The site on this biotin/lipoyl attachment domain-containing protein from Actinomycetes poses a mixed chemical problem. Methionines and branched hydrophobic side chains lie along its strands and loops, interspersed with glutamates and histidines. A binder has to cover the nonpolar surface while accommodating charged groups that are costly to take out of water. Here the binder is a nanobody (VHH) of 113 residues. Every structure and binding outcome described below is a computational prediction, not a measurement.

Target sequence: MRHEVVAELPGNIWKIEVEPGARVEPGHCLLVMETMKMEIPVHAETAALVAEVRVAPGDQVAAGDVLVVLAP

Starting nanobody: DVQLVESGGGLVQPGGSLRLSCAASESIAGIRYLAWYRQGPGEQRELVAVIAKIGVTTYADSVKGRFTISRDNAKNMVYLLMSNLRPEDTAVYYCNRLNGGPWGQGTQVTVSS

Structure prediction before any mutation:
């Protein structure tokens, strides 16, 4: 089943670590956000295929914004 | 809303250690990010350490190598092990979700020679 990885806090997208079509495992870094002077990696929690990357480096996001869409 | 109650603060000398505890009212196993924050005198509250559900930890530069965040999902506890404490670590420390709800009372840490 598809699911959306969303931002937990407002922040900036520092870098993207995956591309659409990539296979990821639990613990695989999808992207890094910068918030409150910290660089916070966002990881996959399940094995999945990266279906979409909805953000790019430099983007500013709000809490709840979709970052990555994963498919089984 | 999960309630988080901080404890373990105190007065310590520079170079000392403390372990802060955070007891949760509900299961924390499903909470994606848990964090410690601190607020020094006359300062804004700042993020200190984050622990992801999958166990990955992230730290503010000011505490890297000295502080260790951990979570014990079975006990519904979050911990902050602080070592090599400095006077600038003096603050009220708070535990919360990364995009959290109401703040607790916090626990005071005072580092003074």
């Amino acid at each position: 089943m598809r699911h959306e990885v969303v931002a937990e806090l407002p922040g900036n997208i520092w870098k993207i670590e995956v591309e659409p079509g990539a296979r990821v495992e639990p613990g695989h870094c999808l992207l890094v956000m910068e918030t409150m002077k910290m660089e916070i990696p966002v990881h996959a929690e399940t094995a999945a295929l990266v279906a979409e990357v909805r953000v790019a480096p430099g983007d500013q996001v709000a809490a709840g914004d979709v970052l990555v869409v994963l498919a089984p | 809303d999960v309630q988080l109650v901080e404890s373990g603060g105190g007065l310590v000398q520079p170079g000392g250690s403390l372990r802060l505890s955070c007891a949760a009212s509900e299961s924390i196993a499903g909470i994606r990010y848990l964090a410690w924050y601190r607020q020094g005198p006359g300062e804004q509250r700042e993020l200190v350490a984050v622990i992801a559900k999958i166990g990955v930890t992230t730290y503010a530069d000011s505490v890297k190598g000295r502080f260790t965040i951990s979570r014990d999902n079975a006990k519904n506890m979050v911990y902050l092990l602080m070592s090599n404490l400095r006077p600038e670590d003096t603050a009220v420390y708070y535990c919360n979700r990364l995009n959290g709800g109401p703040w607790g009372q916090g626990t005071q840490v005072t580092v003074s020679s």

Numbering is sequential along each chain and follows no antibody scheme. Each candidate is built on, and compared with, the best design so far, called the baseline.

## Candidate 1: L98Y

In the nanobody's CDR3 loop, L98 rests against target L9. The edit L98Y is predicted to diminish binding and is dropped. No reliable binding geometry emerges, so the tyrosine's contacts are unknown, but its rigid, polar-tipped ring may fit this nonpolar spot less well than leucine does.

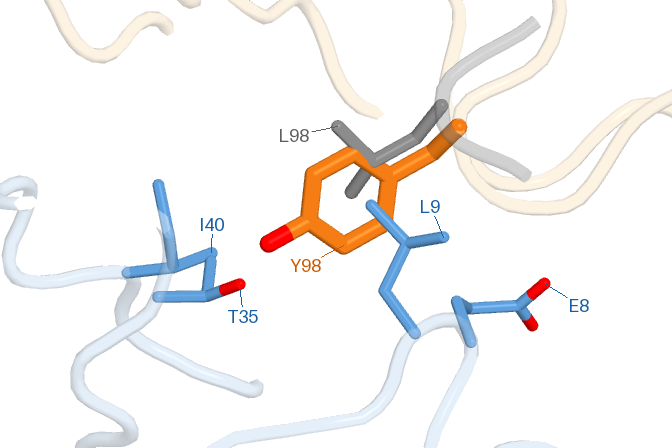
L98Y with target E8, L9, T35 and I40, showing the old side chain in gray, the new one in orange and target residues in blue. Here and below, any dashes link polar atoms that lie close in one sampled model; a bond that most other predictions lack is treated as absent in the text.

## Candidate 2: N99K

N99K replaces a CDR3 asparagine that touches target E8 and L9 and hydrogen-bonds to the E8 backbone. The modelled interaction gets stronger, and K99 enters the baseline. The lysine retains only the packing against E8. A positive charge near this glutamate may outweigh the lost hydrogen bond, although no salt bridge appears.

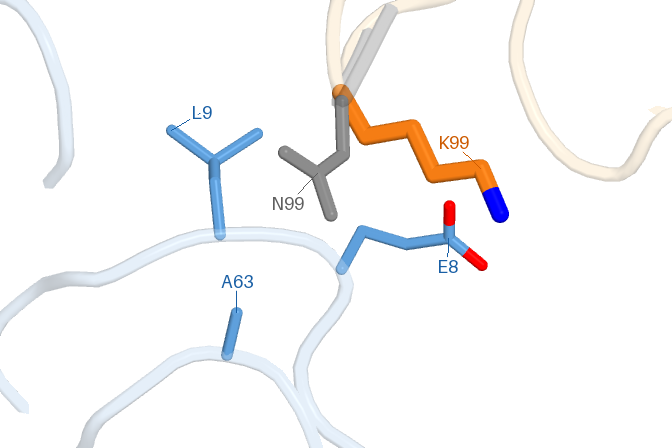
N99K with target E8, L9 and A63.

## Candidate 3: R32Y and T58Y

R32Y alters a CDR1 arginine that lies against target E8 and forms a salt bridge with E45, while T58Y alters a CDR2 threonine touching target M38 and I40. The pair brings a large predicted loss and is discarded. The nanobody cannot be placed with confidence. Removal of the salt bridge, crowding at position 58, or both could be responsible.

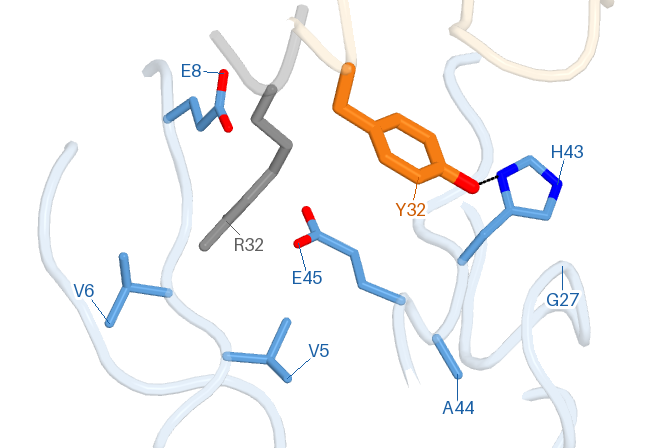
R32Y with nearby target residues, including E8, H43 and E45.

## Candidate 4: T58Y and Y59W

T58Y is now paired with Y59W in CDR2, where T58 contacts target M38 and I40 and Y59 only grazes M38. This candidate is strongly disfavored by the calculation, and the baseline stands. Again there is no dependable model of the complex. The shared T58Y edit suggests limited room at position 58, though it is never tested alone.

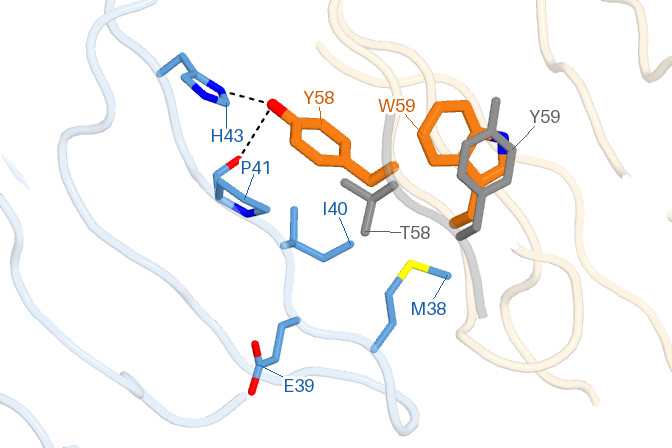
T58Y and Y59W with target M38, E39, I40, P41 and H43.

## Candidate 5: K99R

K99R exchanges the lysine lying against target E8 for another positively charged residue. Predicted binding is essentially unchanged, so K99 stays. Arginine makes the same contact with E8, which suggests that a long cationic side chain matters more here than the shape of its tip.

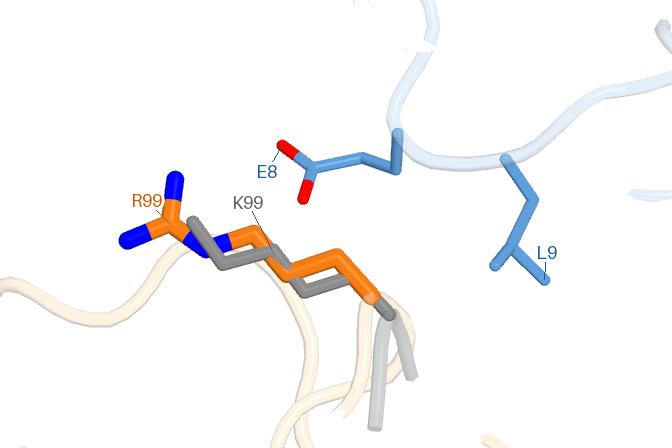
K99R with target E8 and L9.

## Candidate 6: I54F and L98G

I54F enlarges a CDR2 residue that touches target H43 and E45, and L98G removes the side chain that meets target L9. The modelled interaction gets much weaker, and neither edit is kept. The binding geometry is unresolved. Glycine may leave a gap and loosen CDR3, or phenylalanine may be too bulky beside H43, but the effects cannot be separated.

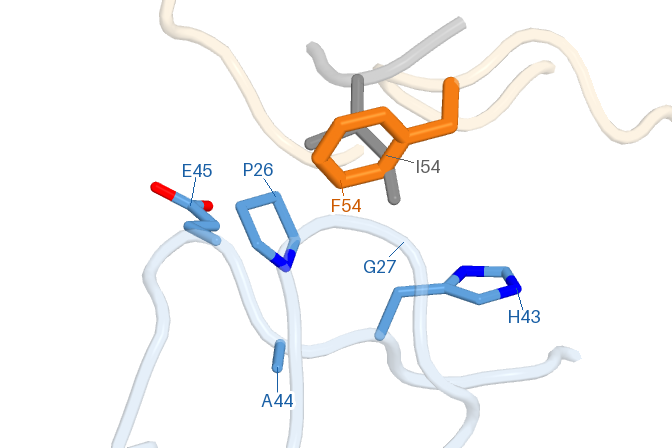
I54F with target P26, G27, H43, A44 and E45.

## Candidate 7: Y33F

Y33 in CDR1 sits against target E8 and hydrogen-bonds to the backbone of P41. Y33F, which removes only the hydroxyl, is predicted to boost binding and joins K99 in the baseline. The ring still touches E8 and now reaches target I40 and V42, while the nanobody's R32 loses contact with E8. Without a hydroxyl to satisfy, the ring probably settles more closely onto the hydrophobic strand, repaying the lost bond.

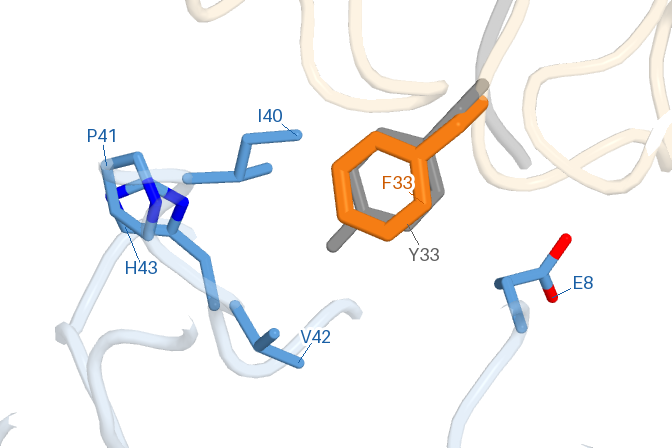
Y33F with target E8, I40, P41, V42 and H43.

## Candidate 8: L98I

L98, which now contacts target L9 and I40, is changed to its isomer by L98I. The calculation rates the two about equally, and leucine remains. Isoleucine touches target E8 and L9 instead, and the nanobody's R32 takes over an E8 contact from F33. A nonpolar side chain of the same size appears to redistribute the packing at little net cost.

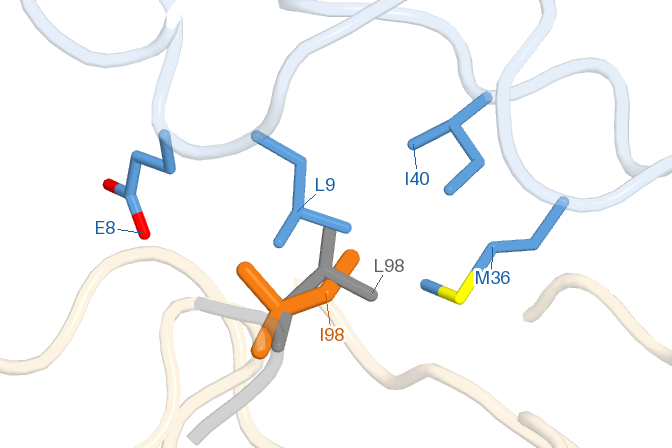
L98I with target E8, L9, M36 and I40.

## Candidate 9: R32H and K53D

R32H and K53D replace residues that each form a salt bridge with target E45, and R32 also hydrogen-bonds to the target H43 backbone. The result is a large predicted loss, leaving the baseline unchanged. H32 hydrogen-bonds to target E8 and E45, but the salt bridges vanish and D53 puts a negative charge close to E45. Elsewhere, nanobody V50 and T58 meet target I40 as L98 leaves it, and F33 loses target V42. Trading charge attraction for repulsion is a likely cause, though each edit's share is unknown.

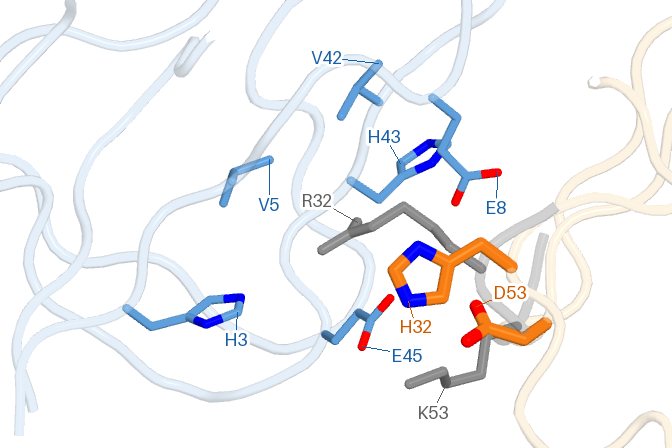
R32H and K53D with target residues including E8, H43 and E45.

## Candidate 10: K53N and L98W

K53N neutralizes the lysine paired with target E45, and L98W puts an indole ring in place of the leucine against target L9 and I40. Together they are predicted to diminish binding sharply and are set aside. With no trustworthy placement of the nanobody, this candidate alone cannot distinguish lost charge from added bulk.

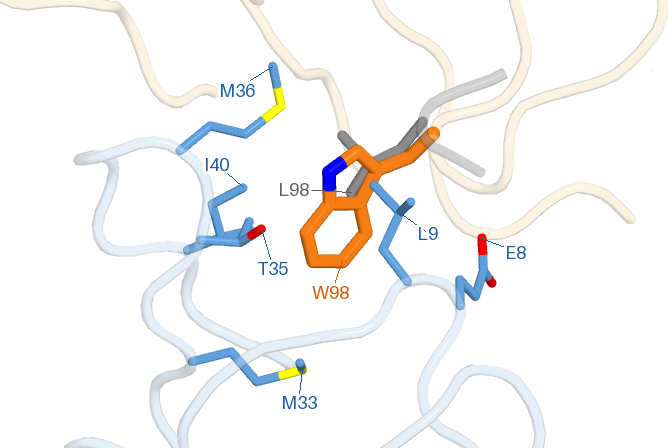
L98W with target residues including L9, M36 and I40.

## Candidate 11: L98W

L98W is made by itself, again replacing the leucine that contacts target L9 and I40. The modelled interaction is far weaker, so L98 is retained. The complex again lacks a reliable geometry. Tryptophan is thus sufficient for a large predicted loss, and the previous candidate says little about K53N. Taken with L98Y and L98I, this points to a space suited to a medium aliphatic side chain and too tight for large rings.

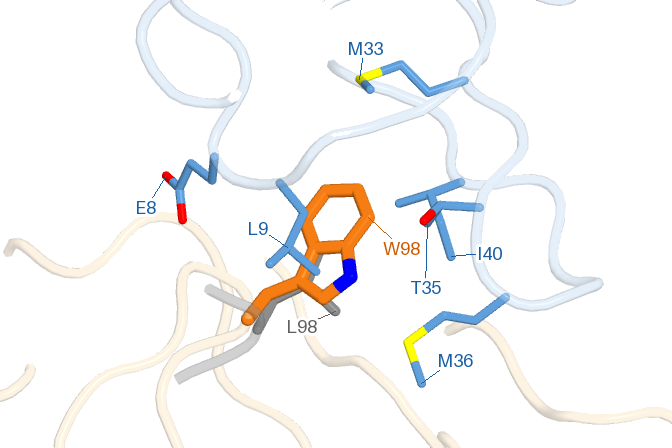
L98W with target E8, L9, M33, T35, M36 and I40.

## Candidate 12: R32Y and F33L

R32Y removes the arginine that engages target E45 and the H43 backbone, while F33L replaces the ring lying on target E8, I40 and V42. The calculation strongly disfavors the combination, which is not carried forward. No new contacts can be assigned with confidence. CDR1 plausibly loses both a polar anchor and hydrophobic coverage, but neither edit is isolated.

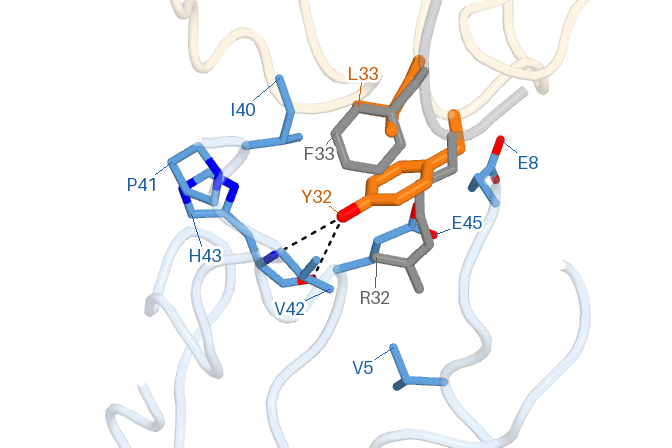
R32Y and F33L with target residues including E8, I40, V42, H43 and E45.

## Candidate 13: K53S

K53S shortens the CDR2 lysine that lies along target E45 and forms a salt bridge with it. The edit yields a predicted gain, and S53 becomes part of the baseline. Serine hydrogen-bonds to E45 instead. Because the nanobody's R32 already pairs with this glutamate, another cation may add little, whereas a short hydroxyl-bearing residue can engage it without the cost of immobilizing a long, flexible chain.

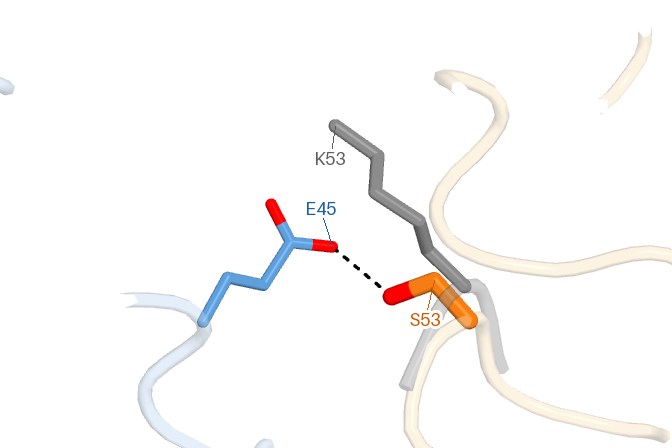
K53S with target E45.

## Candidate 14: S53W and I54A

S53W replaces the serine bonded to target E45, and I54A trims the isoleucine resting on target H43. Predicted binding falls steeply, and both edits are rejected. W53 touches target P26 and gives up the E45 bond, while A54 makes no persistent contact. The new packing apparently cannot compensate for what the two positions surrender together.

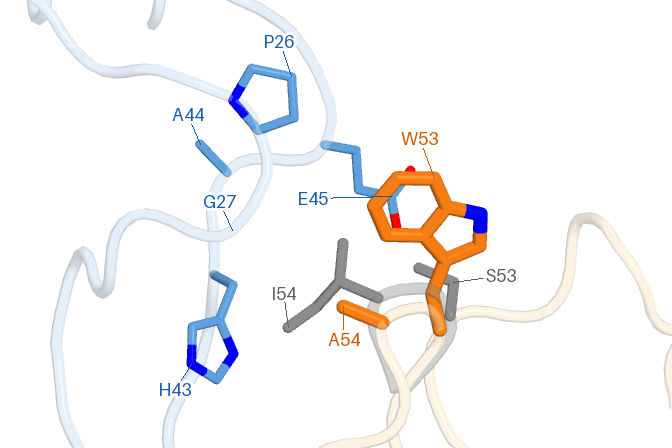
S53W and I54A with target P26, G27, H43, A44 and E45.

## Candidate 15: T57P and T58S

T57P changes a CDR2 residue with no lasting target contact, and T58S removes a methyl group from the threonine touching target M38. The pair is favored by the calculation, and both edits enter the baseline. P57 still makes no stable contact, but S58 hydrogen-bonds to the backbone of target E39. Nanobody V50 and A60 also gain contact with M38, and I54 with target G27. The smaller serine may allow a closer approach to the strand, and proline may stiffen the nanobody backbone, so the credit belongs to the pair.

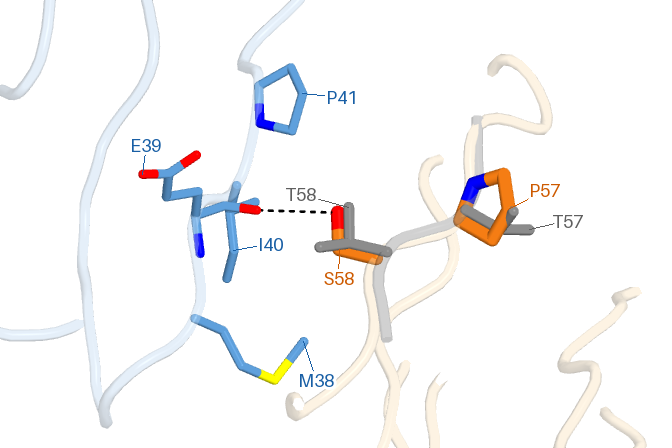
T57P and T58S with target M38, E39, I40 and P41.

## Candidate 16: I54Q

I54Q puts a polar amide where isoleucine fits against target G27 and H43. The modelled interaction gets much weaker, and I54 stays. Glutamine merely brushes target G27, H43, A44 and E45. A compact, branched hydrocarbon probably covers this patch better than a flexible side chain that prefers to remain hydrated.

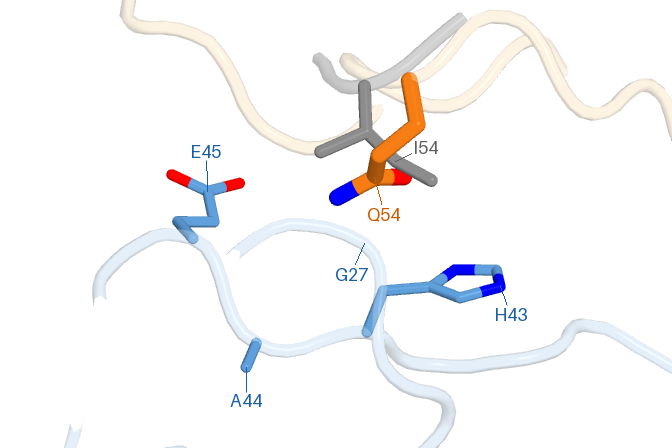
I54Q with target G27, H43, A44 and E45.

## Candidate 17: S53R

S53R restores a positive charge where serine hydrogen-bonds to target E45. The edit is predicted to diminish binding and is not adopted. Arginine does form a salt bridge with E45, but the nanobody's neighboring I54 loses contact with target G27. As with lysine, the long side chain seems to cost more than its charge returns, here perhaps by disturbing adjacent packing.

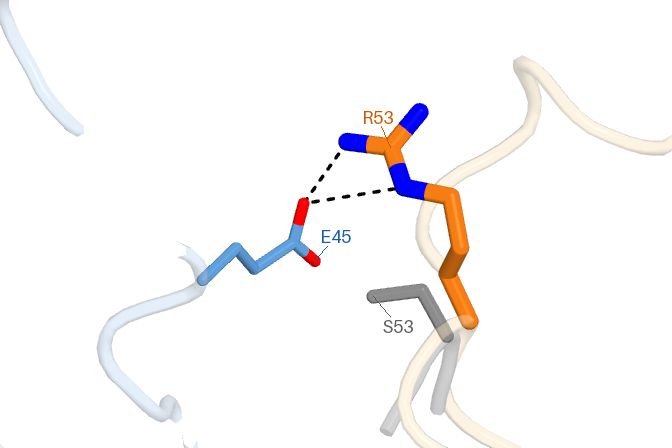
S53R with target E45.

## Candidate 18: S58G

S58G deletes the side chain of the serine that hydrogen-bonds to the target E39 backbone. A large predicted loss follows, so S58 is kept. The bond disappears, glycine only skims target M38, and nanobody A60 loses its M38 contact. Serine probably holds this segment against the target strand, and glycine's flexibility may add to the penalty.

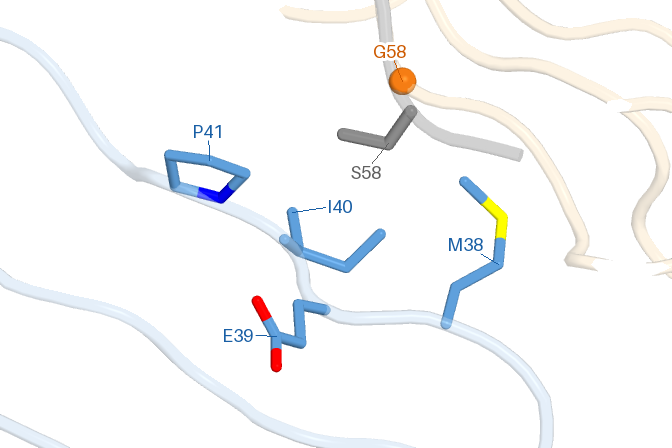
S58G with target M38, E39, I40 and P41.

## The resulting design

The best design overall is candidate 15, which carries Y33F, K53S, T57P, T58S and N99K. The calculation favors it over the starting nanobody by a wide margin, and its interface is predicted with confidence.

Final nanobody: DVQLVESGGGLVQPGGSLRLSCAASESIAGIRFLAWYRQGPGEQRELVAVIASIGVPSYADSVKGRFTISRDNAKNMVYLLMSNLRPEDTAVYYCNRLKGGPWGQGTQVTVSS

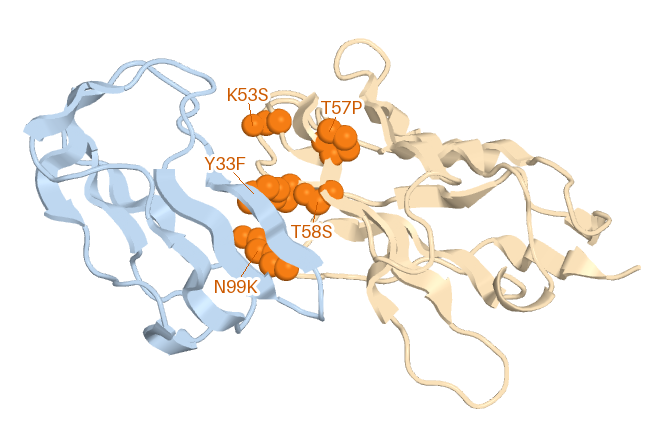
The whole final complex, with the target in pale blue, the nanobody in pale orange and side chains that differ from the start as orange spheres.

## What the target wants from a binder

The predictions favor closely fitted hydrophobic side chains over the target's nonpolar surface. These are phenylalanine at nanobody position 33 against target I40 and V42, leucine or isoleucine at 98 against L9, and isoleucine at 54 against G27 and H43, with nanobody V56 also on H43. Nanobody Y37, L47, V50 and A60 cover the patch formed by target M36 and M38, although no edit tests them.

Among polar contacts, the predictions favor keeping nanobody R32 paired with target E45 and the H43 backbone, and placing lysine or arginine at 99 beside target E8. Serine is preferred at 53, where it bonds to target E45, and at 58, where, accompanied by P57, it bonds to the target E39 backbone.

On the evidence of single edits, the calculations argue against large aromatic rings at 98, glutamine at 54, glycine at 58 and long cations at 53. Aspartate at 53, tyrosine at 58 and replacement of R32 also look unfavorable, but only paired edits support this. At this site, a hydrogen bond or salt bridge appears worth having only when the residue that makes it also fits its surroundings.